# Side-chain substitutions in a minibinder against a nucleoside phosphorylase domain

The target is a nucleoside phosphorylase domain-containing protein. Its binding site is a largely hydrophobic patch of strands, bordered by a C-terminal helix and a long loop rich in polar residues.

Target sequence: MILCAGRNETFDFAKPIGVGLIESAISLTKLILEEKPAFLFFVGTAGSYGNHQPFDLVYSHSAANIELCFLQNRCYTPLQNIVDVEKVHVSRGTIYPSPIVNSSNYITTDTTFANNMIEKNIELENMEFFSVVSVANHFHIPCSGLFVVTNYCDENAHLDFIHNHAQAKELITLHVEKNMKI

The starting minibinder has 74 residues and three helices: MLKRIYELMKELKEEGIEDEEAKDIAVGILFNIIGYAFYKGDKASDEEIKSLIEEAIEDYDDEKIRKILRRFLN

Predicted starting complex, target first:
Amino acid sequence: MILCAGRNETFDFAKPIGVGLIESAISLTKLILEEKPAFLFFVGTAGSYGNHQPFDLVYSHSAANIELCFLQNRCYTPLQNIVDVEKVHVSRGTIYPSPIVNSSNYITTDTTFANNMIEKNIELENMEFFSVVSVANHFHIPCSGLFVVTNYCDENAHLDFIHNHAQAKELITLHVEKNMKI
Amino acid sequence: MLKRIYELMKELKEEGIEDEEAKDIAVGILFNIIGYAFYKGDKASDEEIKSLIEEAIEDYDDEKIRKILRRFLN
């Protein structure tokens, strides 16, 4: 089952699960219970914390939910805030890196936050992938994600997203169609 | 390749592999190949992809499973 956020990020080959951590977790749980998919494949756009440039293609099965207060050593969590897919389902003999994708209900526009995330080996952000990986692990369903970068996480994030979004969607479509035929 | 996950699951089941094991094998090997293809983009050589497929197949201890995978991915 191929997934997307929906709204402006829709694809003919993907089921929308909603934008943000809450809606995507609820909608994905409902889809899993109804359809019992053998795998999940999330597709979408992402913001870069600095090491990836617009239109870079990134494949991942690793997600985080890191808050600003956690980076500042001003809070803690009893929850697992960095998750990976279960290895038995995805990555027997994996030989490629899995960049960590951070998710929150907010879009980062601050380069200081972005630089601190790079220092923690967290490369990208979106609004859903932490929920996707967490729900997939809850149901023991293999999952991964494909991301195309639209913007840096700086003061131009929204403008660059608007300018680059259509081309990023075309790249996602191209690569999914190419790899579905191989 | 994502559609081929269901085809490989079916072929494994036809050879007597249990449903959950057939799913784990089919998704595991094909996601590994797909993940490499996306990681390399257009820069992946056919020989690199073939070598990685063979390495991923060799991670399975069962020769019957390895033969099915080589036949399907050839």
């Amino acid at each position: 089952m191929i997934l997307c956020a929906g709204r402006n990020e829709t694809f003919d080959f993907a089921k929308p699960i909603g934008v943000g951590l809450i809606e995507s977790a609820i909608s994905l749980t409902k889809l899993i219970l109804e359809e019992k998919p053998a795998f999940l494949f999330f597709v979408g756009t992402a913001g870069s914390y600095g090491n990836h440039q617009p239109f870079d293609l990134v494949y991942s099965h690793s997600a985080a939910n890191i808050e600003l207060c956690f980076l500042q050593n001003r809070c803690y969590t009893p929850l697992q805030n960095i998750v990976d897919v279960e290895k038995v389902h995805v990555s027997r003999g994996t030989i490629y890196p899995s960049p960590i994708v951070n998710s929150s209900n907010y879009i980062t526009t601050d380069t200081t936050f972005a630089n601190n995330m790079i220092e923690k080996n967290i490369e990208l952000e979106n609004m859903e992938f932490f929920s996707v990986v967490s729900v997939a692990n809850h149901f023991h369903i293999p999952c991964s994600g494909l991301f195309v970068v639209t913007n840096y996480c700086d003061e131009n994030a929204h403008l660059d997203f608007i300018h680059n979004h259509a081309q990023a969607k075309e790249l996602i479509t191209l690569h999914v169609e190419k790899n579905m035929k191989i | 390749m994502l559609k081929r996950i269901y085809e490989l699951m079916k072929e494994l089941k036809e050879e007597g592999i249990e449903d959950e094991e057939a799913k784990d094998i089919a998704v595991g090997i094909l996601f590994n190949i797909i993940g490499y293809a996306f990681y390399k983009g257009d820069k992946a050589s056919d020989e690199e992809i073939k070598s990685l497929i063979e390495e991923a197949i060799e991670d399975y201890d069962d020769e019957k499973i390895r033969k099915i995978l080589r036949r399907f991915l050839n």

All structures and binding effects here are model predictions, so experiments might show something different. Each variant is built on, and compared with, the baseline, meaning the best design so far.

## 1. Alanine 37 to leucine, aspartate 62 to asparagine

Computed binding goes up sharply with this pair. In the binder's second helix, Ala37 only grazes target Asn179, whereas the larger Leu37 rests against it. Binder Leu30 and Ile34 also gain contacts with target Phe39 and Phe41, respectively, while the binder's N-terminus loses some of its own.

Loop position 62 has no lasting target contact in either form. Leucine is therefore the likelier contributor, though the two effects are not separated. Both substitutions enter the baseline.

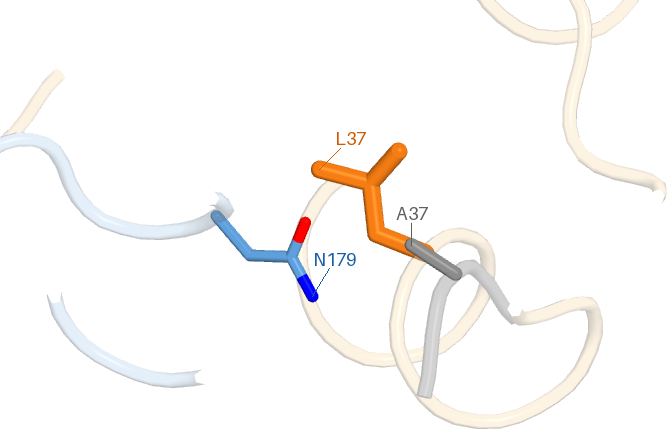
Alanine 37 to leucine beside target Asn179, with the old side chain in gray, the new one in orange and the target in blue. Here and below, any dashes link polar atoms that lie close in one sampled model; the text follows the consensus of the predictions, so the two can differ.

## 2. Asparagine 32 to serine, phenylalanine 38 to methionine

This variant scores far below the baseline and is dropped. Binder Phe38, in helix 2, sits among target Phe41, Tyr59, Leu146, His175, Asn179 and Met180. Methionine reaches Leu57 there but loses Phe41, Asn179 and Met180.

On the same helix, Ser32 gains hydrogen bonds to the backbone of target His89 and Ser91. A flexible chain may fill the Phe38 pocket less well than a ring, but either substitution could be responsible.

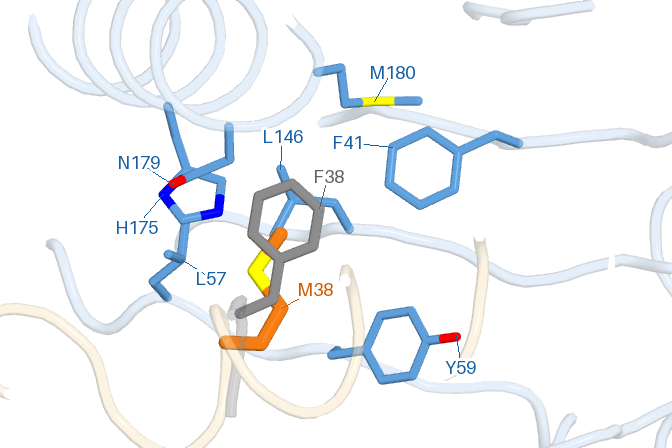
Phenylalanine 38 to methionine among target Phe41, Leu57, Tyr59, Leu146, His175, Asn179 and Met180.

## 3. Leucine 52 to phenylalanine

The result is a poorer predicted binder, so the baseline keeps leucine. Leu52, in binder helix 3, hardly reaches target Tyr96. Phenylalanine packs against that ring, and binder Asp59 gains a hydrogen bond to the backbone of target Arg92. These added contacts do not explain the decline.

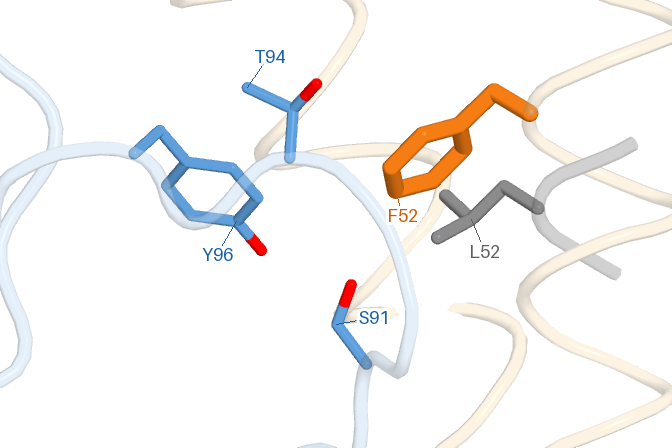
Leucine 52 to phenylalanine near target Ser91, Thr94 and Tyr96.

## 4. Asparagine 32 to glutamate, leucine 52 to alanine

Computed binding goes down steeply, and neither substitution is kept. Binder Asn32 only brushes the long target loop, while Glu32 lies against Val90 and hydrogen-bonds to Thr94 and the Ser91 backbone. Binder Ala52 makes just a glancing contact with target Thr94.

Partly burying a carboxylate may cost more than its hydrogen bonds repay, or the small alanine may leave helix 3 less well supported.

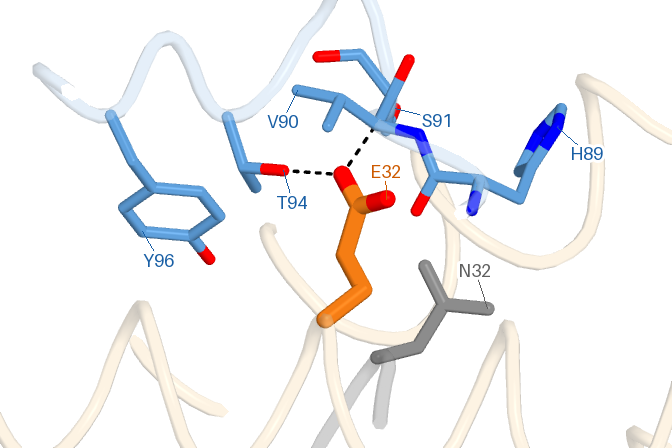
Asparagine 32 to glutamate beside target His89, Val90, Ser91, Thr94 and Tyr96.

## 5. Phenylalanine 31 to leucine, glutamate 55 to aspartate

Together these score far below the baseline, which stays unchanged. Binder Phe31, midway along helix 2, lies against target Phe39, Pro142 and Cys143, while Glu55 in helix 3 has no steady partner on the target.

The variant cannot be placed reliably, so its contacts are unknown. Losing a broad ring from the hydrophobic patch is the more plausible cause.

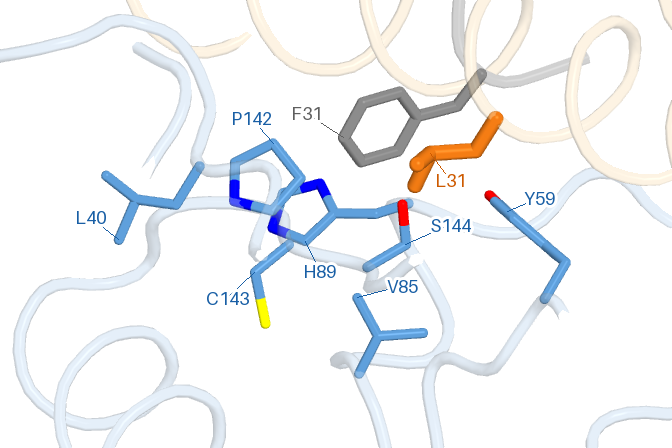
Phenylalanine 31 to leucine, with target residues including Tyr59, Pro142, Cys143 and Ser144.

## 6. Lysine 23 to arginine

Arginine gives a better predicted binder and is carried forward. Lys23, early in binder helix 2, touches target Ala38. Arg23 keeps that contact, adds target Pro142 and hydrogen-bonds to the backbone of target His140. Binder Asp24 also settles against target Lys87, and binder Phe31 against target Ser144.

Arginine's longer reach and hydrogen-bonding guanidinium group appear to outweigh its closeness to the similarly charged Lys87.

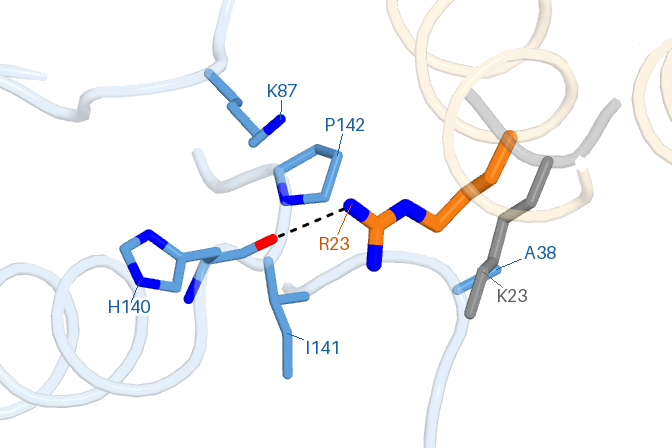
Lysine 23 to arginine with target Ala38, Lys87, His140, Ile141 and Pro142.

## 7. Glutamate 55 to aspartate

Computed binding is essentially unchanged, and the baseline retains glutamate. Both acids merely skim the target loop, Glu55 at Gly93 and Asp55 at Ser91 and Arg92, with some reshuffling of nearby contacts. This tolerance points to the loss of binder Phe31 as the problem in variant 5, although the baseline has changed since then.

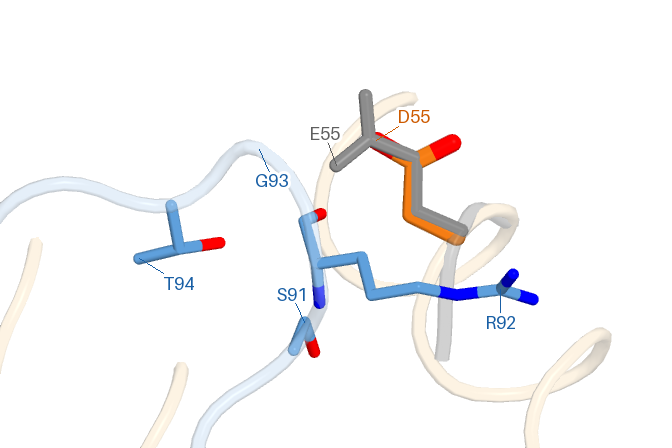
Glutamate 55 to aspartate alongside target Ser91, Arg92, Gly93 and Thr94.

## 8. Isoleucine 29 to valine, leucine 52 to phenylalanine

This combination scores above the baseline and replaces it. In binder helix 2, the shorter Val29 gives up isoleucine's contact with target Val90, while binder Phe52 packs against target Thr94 and Tyr96. Binder Phe31 shifts, gaining target Phe41 and losing Val88 and Pro142.

Phe52 alone lowers computed binding in variant 3, so context seems to matter. Valine may let the loop settle differently against the ring, but Arg23 is now present too, and valine is not tested alone.

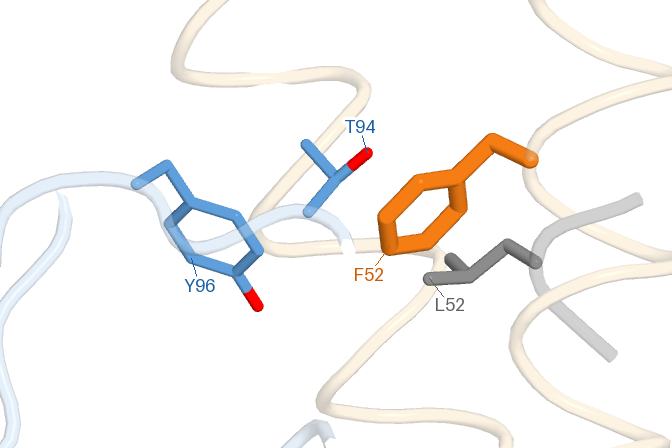
Leucine 52 to phenylalanine next to target Thr94 and Tyr96.

## 9. Glutamate 20 to aspartate

The variant is a much poorer predicted binder and is set aside. Glu20, at the start of binder helix 2, forms a salt bridge with target Lys87. Aspartate has the same charge but is one methylene shorter, and it holds no stable target contact, suggesting that reach matters here. Farther away, binder Phe38 loses touch with target Met180.

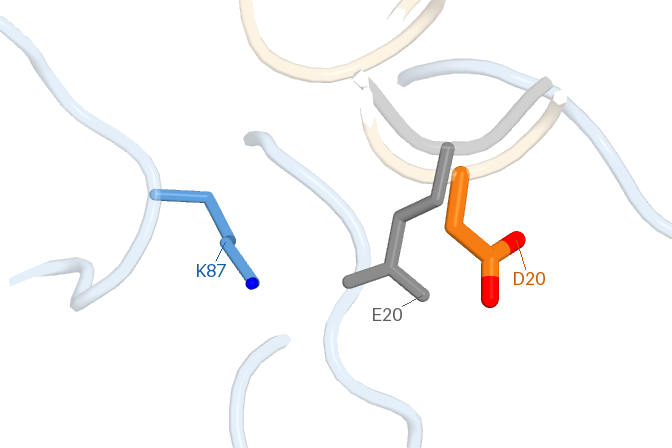
Glutamate 20 to aspartate near target Lys87.

## 10. Isoleucine 5 to methionine, aspartate 24 to serine

Computed binding goes down by a large margin, so the baseline stands. In binder helix 1, Met5 meets target Phe39 just as isoleucine does. In helix 2, Ser24 trades aspartate's salt bridge with target Lys87 for a hydrogen bond to target His89.

Binder Glu20 also loses its bridge to Lys87, and Arg23 leaves target Pro142. Disruption of this charged cluster is the likely cause, though methionine may contribute.

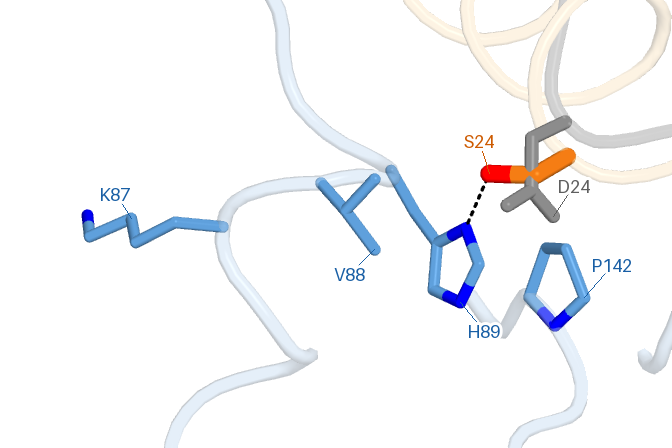
Aspartate 24 to serine with target Lys87, Val88, His89 and Pro142.

## 11. Arginine 23 to alanine, phenylalanine 31 to alanine

The double alanine variant scores far below the baseline and is discarded. It removes both the arginine that bonds to the backbone of target His140 and the ring that covers target Phe39, Phe41, Cys143 and Ser144. Methyl groups can do neither job, and no dependable bound arrangement emerges. Each substitution's share of the loss is unknown.

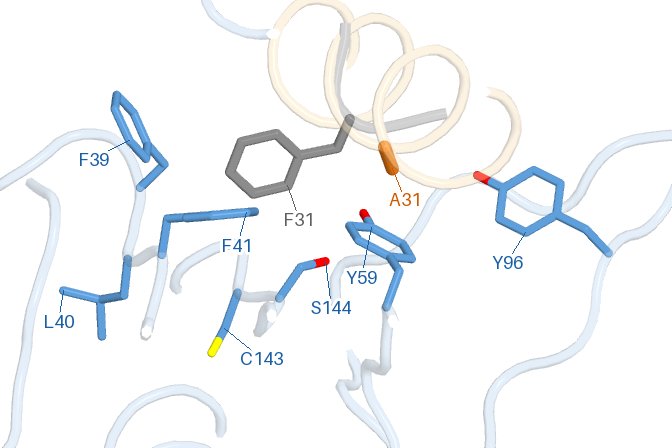
Phenylalanine 31 to alanine, overlaid on the baseline pose, near target Phe39, Phe41, Cys143 and Ser144.

## 12. Arginine 23 to methionine

With this single substitution, computed binding goes down sharply, and Arg23 stays. Methionine is long but uncharged, and its side chain cannot donate a hydrogen bond to target His140. The binder's placement becomes uncertain. Since lysine and arginine both support a defined complex, a positive, polar tip probably matters beyond length alone.

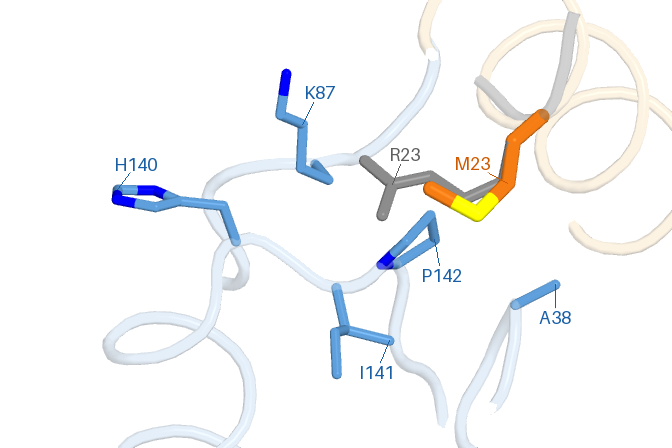
Arginine 23 to methionine, overlaid on the baseline pose, near target Ala38, Lys87, His140 and Pro142.

## 13. Tyrosine 36 to phenylalanine

Phenylalanine makes a far poorer predicted binder and is not adopted. Tyr36, in binder helix 2, leans on target Tyr96, which Phe36 scarcely meets. Binder helix 1 also loses contacts with target Ala38 and Phe39, while helix 2 gains others.

The hydroxyl may help set the binder's orientation, but it has no identified hydrogen bond to the target that would explain so large an effect.

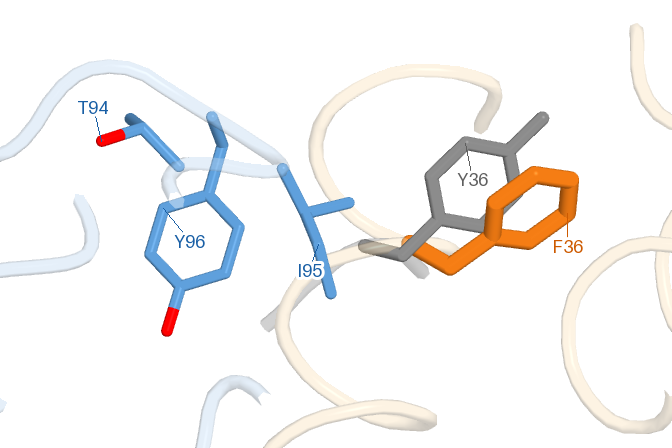
Tyrosine 36 to phenylalanine beside target Thr94, Ile95 and Tyr96.

## 14. Aspartate 24 to glutamate, tyrosine 39 to arginine

This pair scores far below the baseline and is left behind. Binder Asp24 pairs with target Lys87, and Tyr39, late in helix 2, rests on target Tyr96 and Pro97.

The modelled complex is too uncertain to show new contacts. A longer acid could misalign the salt bridge, and arginine could be a poor replacement for the aromatic packing.

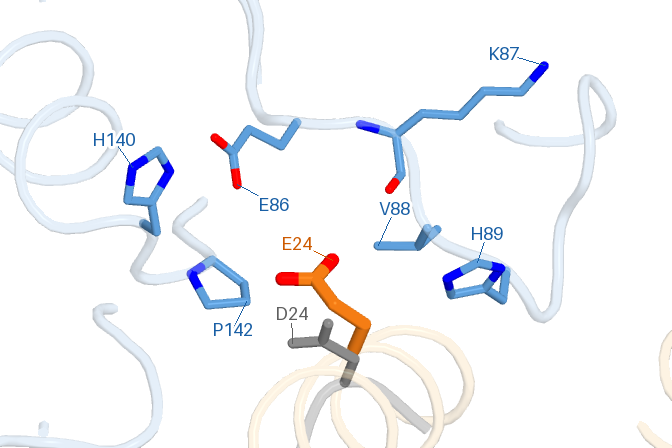
Aspartate 24 to glutamate, with target residues including Glu86, Lys87, His89 and His140.

## 15. Aspartate 59 to serine

Computed binding goes down heavily, so aspartate remains. From binder helix 3, Asp59 nestles against target His89, Ser91 and Arg92, hydrogen-bonding to His89 and the Arg92 backbone. Serine only brushes Ser91 and Arg92.

Binder Glu55 and Tyr60 also lose hydrogen bonds to this loop, suggesting that the carboxylate organizes a wider polar network.

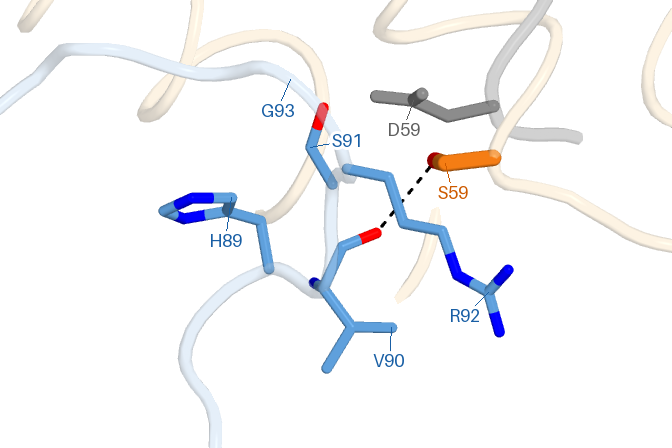
Aspartate 59 to serine along the target loop from His89 to Gly93.

## 16. Arginine 23 to lysine, phenylalanine 38 to aspartate

The outcome is a much poorer predicted binder, and neither substitution is retained. Lysine reverses the gain of variant 6, while aspartate puts a charge where binder Phe38 meets target Leu57, Tyr59, Leu146 and Met180. No trustworthy pose results. Because earlier designs dock with Lys23, the acid in this hydrophobic pocket is probably the larger problem.

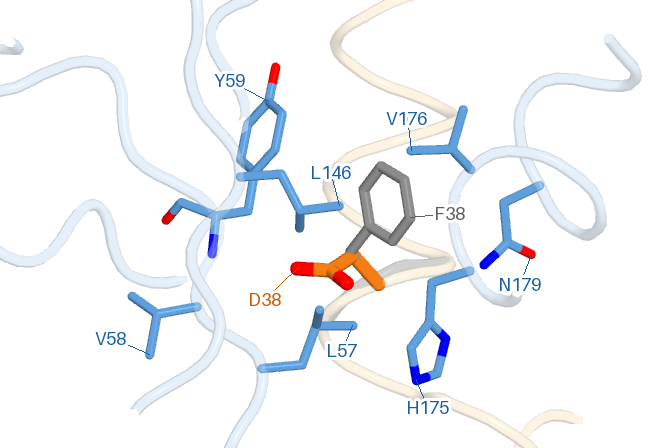
Phenylalanine 38 to aspartate, overlaid on the baseline pose, near target Leu57, Tyr59, Leu146, His175 and Asn179.

## What this target wants from a binder

The best design is variant 8, a far better predicted binder than the start. It carries Arg23, Val29, Leu37, Phe52 and Asn62.

Final sequence: MLKRIYELMKELKEEGIEDEEARDIAVGVLFNIIGYLFYKGDKASDEEIKSFIEEAIEDYDNEKIRKILRRFLN

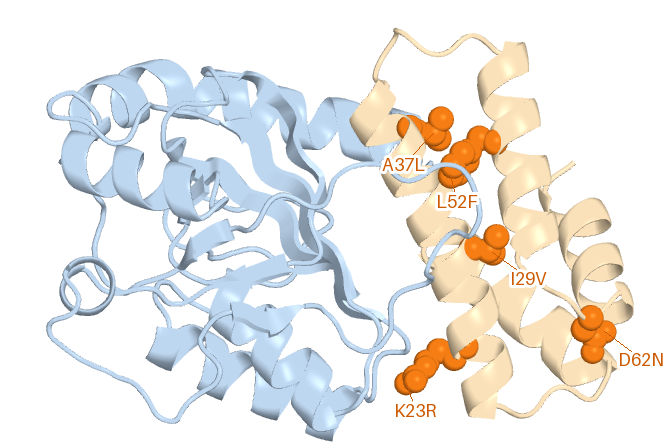
The final complex, with the target in pale blue, the binder in pale orange and side chains that differ from the start as orange spheres.

The predictions favor an aromatic face on binder helix 2: Phe31 on the strands around target Phe39, Phe38 in the pocket by target Tyr59 and Leu146, and Tyr36 and Tyr39 against target Tyr96. Of these, only Tyr36 is tested alone.

Around that face, they favor precisely placed charges. Binder Glu20 and Asp24 pair with target Lys87, binder Arg23 reaches the backbone of target His140, and binder Asp59 holds the long loop. Leu37 and Phe52 are favored only in the combinations tried, while position 55 accepts either acid on the baseline where it is tested alone.

The predictions argue against shrinking the aromatic side chains, putting charge into the hydrophobic pocket, shortening Glu20, or neutralizing Arg23 or Asp59. Extra contacts with the long loop do not guarantee better computed binding, and even the loss of a methylene or hydroxyl can lower it greatly.